# Fitting a helical minibinder to a DUF3841 domain

The surface this binder covers is a patchwork of helices and loops, with aromatic and aliphatic side chains scattered among charged ones. It belongs to a DUF3841 domain-containing protein from Hyphomicrobiales, and an 81-residue minibinder meets it with two helices and their connecting loop. All structures and outcomes here come from a prediction model, and real binding may differ.

Target: MRLWTIQTKAAWDDLNKQGTLRATRQHQSEDWPDAYEWITGQLTKRIGPPPHKDAAPLWGWAQYAGEDKKRPDIRRLRHYWSPGVHVMIECDLPDSDVMLSDYDAWHIALNHSYLELTAEELESYLADRQRYDRQPTQERLDDLRQRYYRSWERIIDMHELTEPDWHPMQKKSVQACFWELKLTDVKSAKQFSAKARQA

Starting binder: MSEETEELMREILKILAEAINNTEDLEDRVRLHKVFEKHKRVFYTGGDEEQIKKVVREARKVMREIVEDIEEFEEVADKLL

Structure prediction before any mutation:
Amino acid sequence: MRLWTIQTKAAWDDLNKQGTLRATRQHQSEDWPDAYEWITGQLTKRIGPPPHKDAAPLWGWAQYAGEDKKRPDIRRLRHYWSPGVHVMIECDLPDSDVMLSDYDAWHIALNHSYLELTAEELESYLADRQRYDRQPTQERLDDLRQRYYRSWERIIDMHELTEPDWHPMQKKSVQACFWELKLTDVKSAKQFSAKARQA
Amino acid sequence: MSEETEELMREILKILAEAINNTEDLEDRVRLHKVFEKHKRVFYTGGDEEQIKKVVREARKVMREIVEDIEEFEEVADKLL
């Protein structure tokens, strides 16, 4: 699979020195995982165990603004990185080493939201949330929690997001999660400088 | 929520979905998604007049900043505000 990943200059230098690039997570939560902890668990479930104890996903682009095999536009992405020198890395990874995620749906999870398939599903979930708010019980909490995180699986199982008036369907971007990048998987690399975002 | 208000809110959802579909800048697309998701929640919980006006004002601010031609959105929003 052809991917583009953006890394710091320091991470690029480490890849060239070590032959392999991996990321390490800072913390984890067991009860109510945030979206990053949750997607790390999905990566383990779907493509296999992490290469080390505290591994975090590496991120790349499989599809950018509705176009496959196209380099992302750096000018439109510059706001997502810290100031300084970065490297746009074009790479090929085996499909079995990569978990794809819908970019739009991923940001619903980052915004701490339920990811419903239909209007009826949303209405049902919100009604049960209101029942919980009026009369909290552990059983209601456990049910809502299970449904909430199961709804996020549609970020990965993105073929389920088919209602055009409910899920915007055009110019979608697809991100990739993977455990490691090997120098032998690199096809090209291009440096660029990222500016600080003006307040 | 009145039948007229429901129709106007449904129309805003359609306009916001189309705006997202036409937005290639990923940061702008995320901002549109945030107001789109808020609109859905207010619509399906049967939000009161104050909640409706709040989400419509938020959506209008984002639309004005991102989308070039918003006449259709403004016409619908004005009827809710």
């Amino acid at each position: 699979m052809r991917l583009w990943t953006i890394q710091t200059k320091a991470a690029w230098d480490d890849l060239n020195k070590q032959g392999t690039l991996r990321a390490t997570r800072q913390h984890q939560s067991e009860d109510w995982p945030d979206a990053y902890e949750w997607i790390t668990g999905q990566l383990t479930k779907r493509i296999g165990p992490p290469p080390h104890k505290d591994a975090a996903p590496l991120w790349g682009w499989a599809q950018y603004a509705g176009e496959d095999k196209k380099r992302p536009d750096i000018r439109r992405l510059r706001h997502y990185w810290s100031p300084g020198v970065h490297v746009m890395i074009e790479c090929d990874l085996p499909d079995s080493d990569v978990m794809l995620s819908d970019y739009d749906a991923w940001h619903i999870a980052l915004n701490h939201s339920y990811l419903e398939l239909t209007a009826e599903e949303l209405e049902s979930y919100l009604a049960d949330r209101q029942r919980y708010d009026r009369q909290p019980t552990q059983e209601r909490l456990d049910d809502l929690r299970q449904r909430y995180y199961r709804s996020w699986e549609r970020i990965i199982d993105m073929h389920e997001l088919t209602e055009p008036d409910w899920h915007p369907m055009q110019k979608k971007s697809v991100q990739a999660c993977f455990w490691e990048l090997k120098l032998t998987d690199v096809k090209s690399a291009k440096q660029f400088s990222a500016k600080a975002r003006q307040a | 929520m009145s039948e007229e208000t429901e129709e106007l809110m449904r129309e805003i959802l359609k306009i916001l979905a189309e705006a997202i579909n036409n937005t290639e800048d990923l940061e702008d697309r995320v901002r549109l998604h945030k107001v789109f998701e808020k609109h859905k929640r207010v619509f399906y919980t049967g939000g009161d007049e104050e909640q409706i006006k709040k989400v419509v004002r938020e959506a209008r601010k984002v639309m004005r900043e991102i989308v070039e031609d918003i006449e259709e959105f403004e016409e619908v929003a004005d009827k809710l505000l």

Each trial makes one or more substitutions in the binder, starting from the best design so far.

## The start of helix 2

Trial 1 is A17→E + R29→H + R41→A. A17 grazes target D165 and P168, R29 forms a salt bridge with target D104, and R41 hydrogen-bonds to the backbone of target Y114. With these substitutions, predicted recognition deteriorates sharply, and no reliable pose emerges. Losing both arginines may be responsible, but the effects cannot be separated.

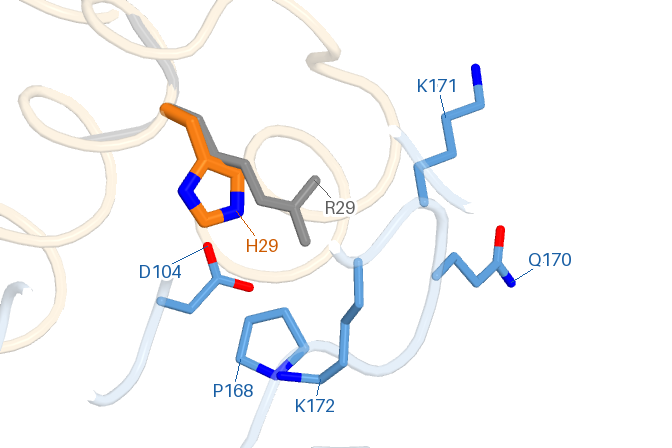
R29→H overlaid on the earlier pose near target D104 and Q170, with old side chains gray, new ones orange and target residues blue. Dashes in these pictures mark polar contacts in a single prediction; only those that persist from model to model count as bonds in the text.

Trial 2, L26→K, replaces a leucine resting against target W61, Y64 and Y103. This binder is predicted to bind far more weakly, with no dependable placement. Burying a charge among aromatic rings is probably too costly.

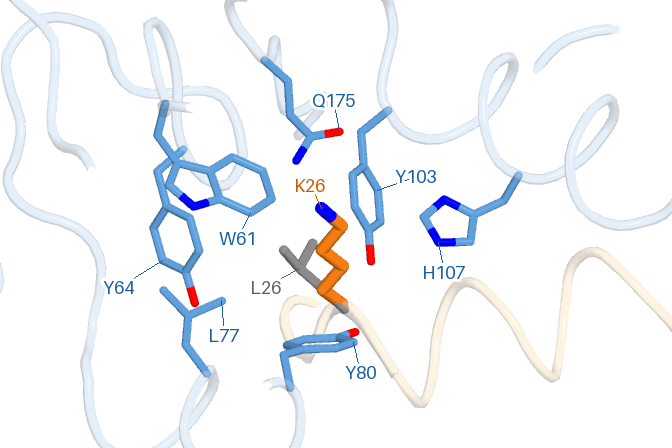
L26→K overlaid on the earlier pose, beside target W61, Y64 and Y103.

Trial 3, E27→Y, changes a glutamate that pairs with target R197 and hydrogen-bonds through its backbone to target Y80. Carrying it, the design is predicted to be a stronger binder, and becomes the best design so far. The tyrosine lies against target H79, so ring packing may outweigh the lost salt bridge.

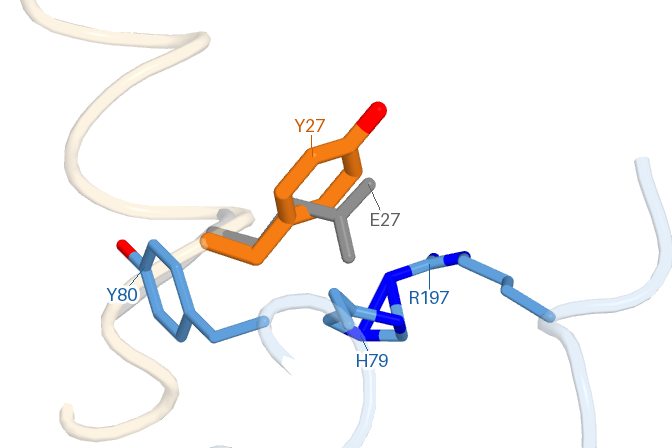
E27→Y with target H79, Y80 and R197.

## Along helix 2

Trial 4 is D25→N + K34→M + F36→L. D25 brushes target R76 and H79, K34 touches target N111, and F36 meets target P168. Predicted binding appears unaffected, and the substitutions are dropped. Methionine keeps the N111 contact while the other two touch lightly, suggesting some latitude here.

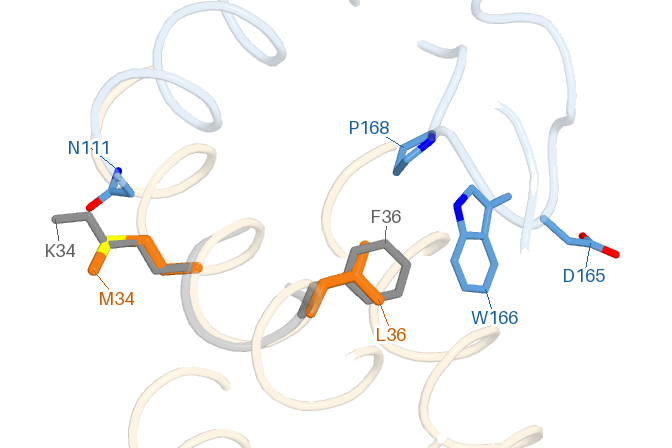
K34→M and F36→L near target N111 and P168.

Trial 5 is H33→V + F36→L + R41→N. H33 hydrogen-bonds to target D104, F36 sits on target P168, and R41 engages target Y114 and E116. The modelled interface becomes much weaker, and the pose uncertain. F36→L was tolerated earlier, so suspicion falls on the other two; valine cannot make histidine's hydrogen bond.

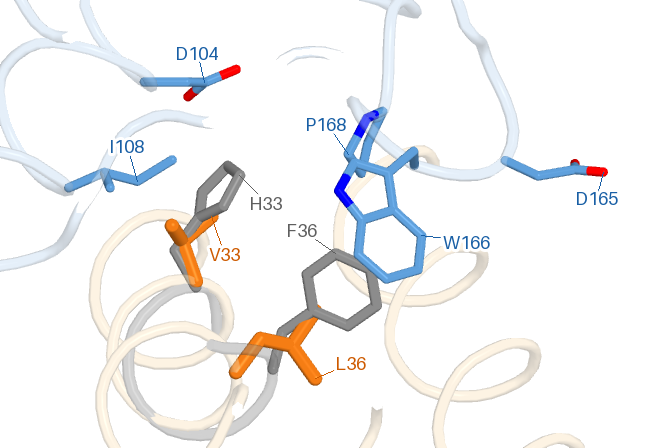
H33→V and F36→L overlaid on the earlier pose, near target D104 and P168.

Trial 6 is F36→A + E37→Q + K40→L. F36 contacts target P168, E37 contacts target I108, and K40 bonds to target E116 and the W166 backbone. One would expect this variant to bind far more weakly. The model cannot place it confidently, perhaps because both a ring and the lysine's polar contacts disappear.

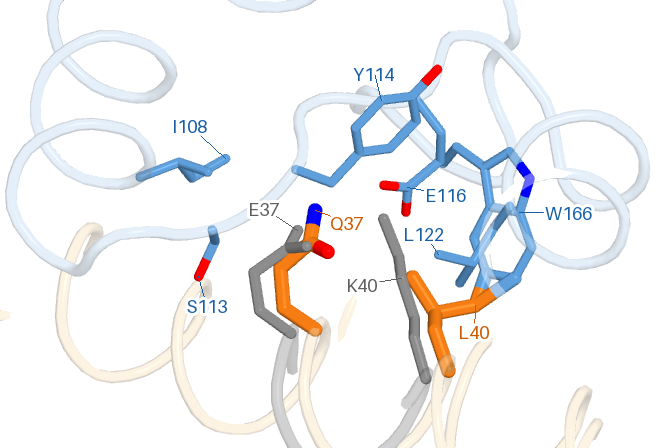
K40→L and E37→Q with target I108, E116 and W166.

Trial 7, R41→Q, isolates the arginine that reaches target Y114, E116, L122 and L126. Predicted recognition continues unaltered, and R41 stays. Glutamine only skims target L126 and R129, but binder L13 and Y44 gain packing, which may compensate. The arginine alone may therefore not explain trials 1 and 5.

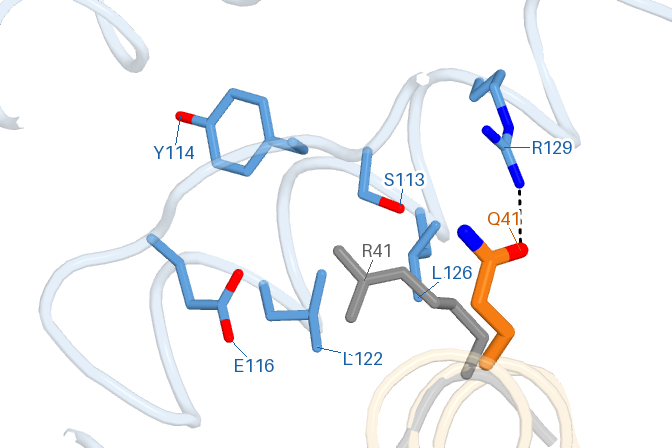
R41→Q near target E116, L126 and R129.

## The helix ends and their connecting loop

Trial 8 is N21→E + K34→G. N21 hydrogen-bonds to the backbone of target M169 and Q170, and K34 touches target N111. This binder is computed to bind more strongly, and both substitutions carry forward. The pose shifts: E21 bonds to the backbone of target Q170 and K171, G34 scarcely reaches N111, and binder L26 meets target W32. The new seating may explain the gain, though neither substitution can be credited alone.

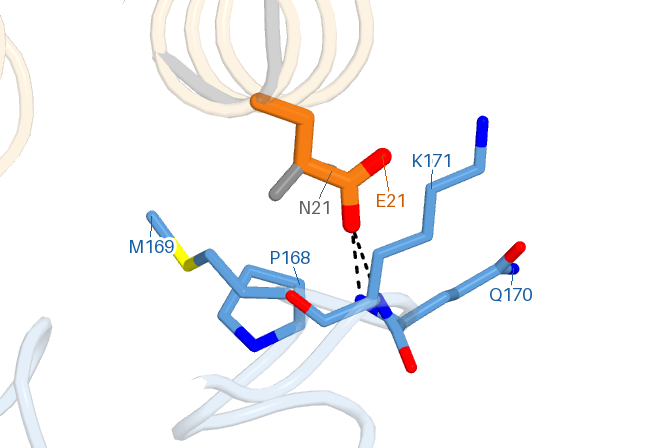
N21→E beside target M169, Q170 and K171, with the old binder overlaid on the new pose.

Trial 9 is L26→P + R29→T. L26 now nestles among target W32, Y80, H107 and L110, while R29 bonds to target D104 and H107. Carrying these, the binder is predicted to be far weaker, without a settled pose. Proline probably fills the pocket poorly, and threonine cannot form the salt bridge.

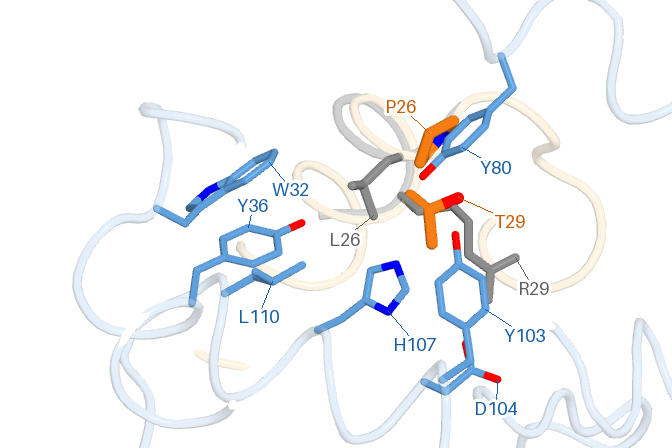
L26→P and R29→T overlaid on the earlier pose, near target W32, D104 and H107.

Trial 10 is E24→F + K40→Y. E24 bonds to target Y64 and R76, and K40 contacts target E116 and W166. Predicted binding appears greatly diminished, with no trustworthy pose. Each substitution trades a salt bridge for a ring, so either could be responsible.

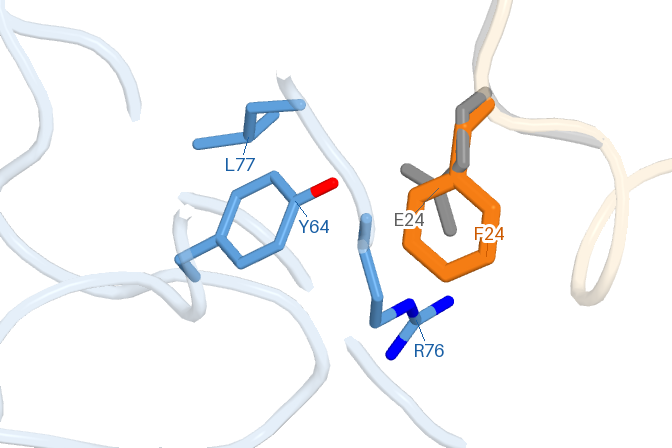
E24→F overlaid on the earlier pose, beside target Y64 and R76.

Trial 11, E24→Y, changes only the glutamate bonded to target Y64 and R76. The modelled interface becomes neither stronger nor weaker, so E24 remains. Tyrosine lies against R76 and hydrogen-bonds to it, apparently an even trade. A ring can fit here, which points tentatively to K40→Y in trial 10.

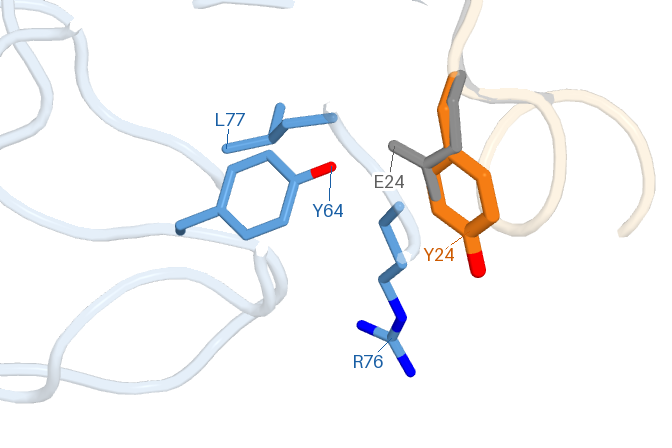
E24→Y with target Y64, R76 and L77.

## The contact face of helix 2

Trial 12 is R29→Q + H33→L + K40→D. R29 and H33 both bond to target D104, and K40 pairs with target E116. One would expect this variant to bind much more weakly. No convincing pose survives, plausibly because D104 loses these partners while aspartate brings negative charge toward E116.

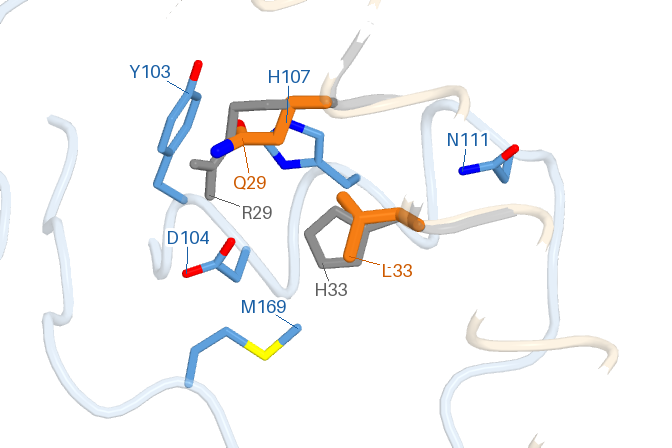
H33→L and R29→Q overlaid on the earlier pose, near target D104 and H107.

Trial 13 is Y27→R + T45→E. Since the shift, Y27 hydrogen-bonds to target D31 and leans on target W32, while T45 grazes target L122, E123 and L126. Predicted recognition deteriorates. R27 forms a salt bridge with D31, but E45 finds no stable contact, and binder R29 and R41 lose polar contacts. Those losses may outweigh the new bridge.

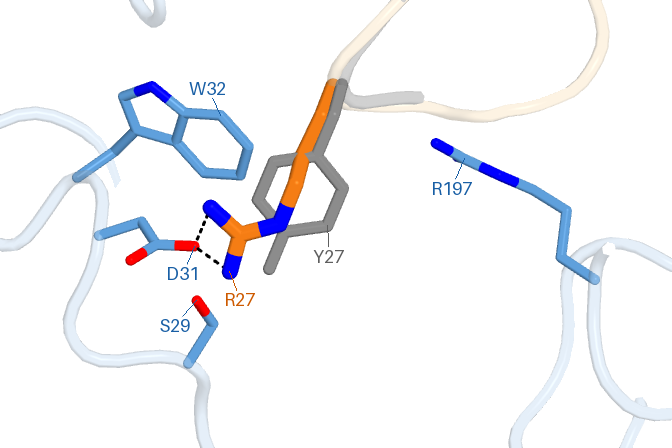
Y27→R with target D31 and W32.

## Around the target's loops

Trial 14 is A17→I + E24→Y + F36→M. A17 and F36 touch target P168, and E24 bonds to target Y64 and R76. This binder is predicted to bind more strongly, and all three carry forward. I17 covers both P168 and target M169, Y24 holds R76, and M36 stays on P168. Since E24→Y alone was neutral, a closer hydrophobic fit from the other two is a plausible reason.

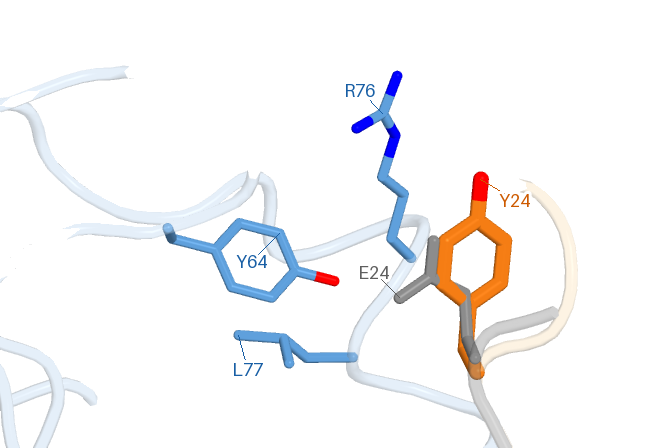
E24→Y beside target Y64 and R76.

Trial 15, E37→F, replaces a glutamate resting on target I108, close to the like charge of target E116. The predicted result is no different a binder, and E37 stays. The ring touches target I108, N111 and S113, but binder M36 leaves target P168, perhaps cancelling any benefit.

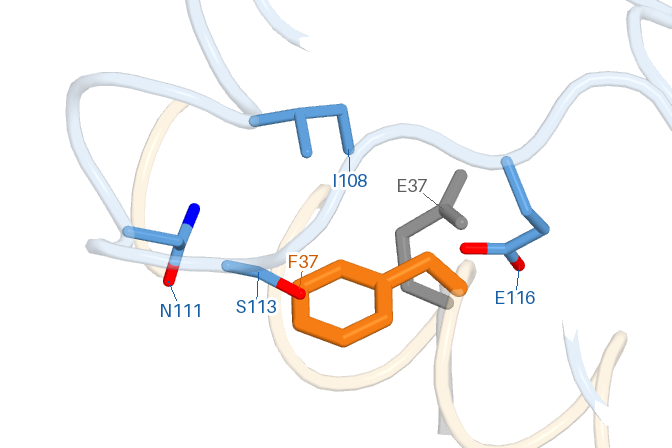
E37→F among target I108, N111, S113 and E116.

Trial 16 is I17→L + E37→P + K40→Y. I17 covers target P168 and M169, E37 touches target I108, and K40 hydrogen-bonds to the backbone of target W166. Predicted binding appears sharply diminished. P37 and Y40 both meet W166, but L17 hardly reaches M169, and binder L26 leaves target H107 and L110. A mid-helix proline may distort helix 2, and the lysine's hydrogen bond is gone too.

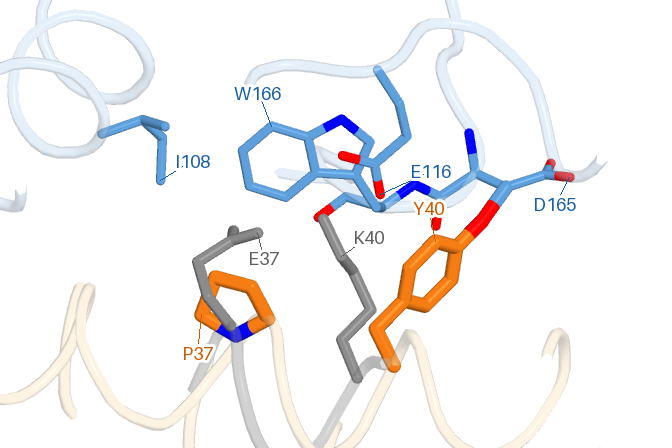
K40→Y and E37→P near target I108, D165 and W166.

Trial 17, Y27→L, changes the tyrosine contacting target D31 and W32. The modelled interface is neither stronger nor weaker, so Y27 remains. Leucine keeps only the W32 contact, suggesting that the hydrogen bond to D31 is dispensable.

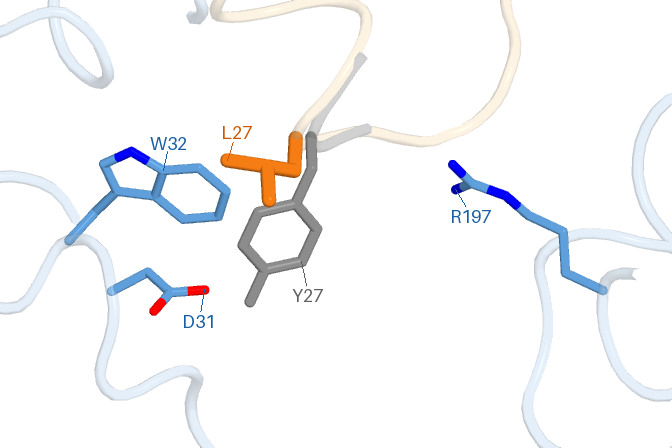
Y27→L with target D31, W32 and R197.

## The whole interface

The best design overall comes from trial 14 and carries A17→I + N21→E + E24→Y + E27→Y + K34→G + F36→M. It is predicted to bind far better than the starting binder, with a confidently modelled interface.

Final binder: MSEETEELMREILKILIEAIENTYDLYDRVRLHGVMEKHKRVFYTGGDEEQIKKVVREARKVMREIVEDIEEFEEVADKLL

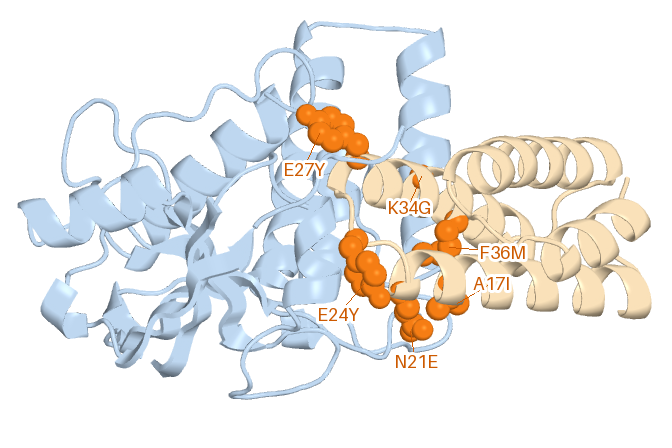
The final complex, target pale blue and binder pale orange, with side chains that differ from the start as orange spheres.

The predictions favor a hydrophobic anchor at binder position 26, where leucine sits among target W32, Y80, Y103, H107 and L110. They favor tyrosine or leucine at 27 against target W32, and nonpolar side chains at 17 and 36 over target P168.

They also favor keeping binder R29 and H33 against target D104, and binder K40 beside the backbone of target W166. Every variant replacing any of these fares far worse in the model, though always with other substitutions present. Binder positions 24, 37 and 41 are more forgiving, accepting glutamate or tyrosine, glutamate or phenylalanine, and arginine or glutamine, respectively.

The clearest thing to avoid is lysine at 26. More tentatively, the predictions discourage proline in helix 2 and stripping away the binder's partners for the target's acidic residues.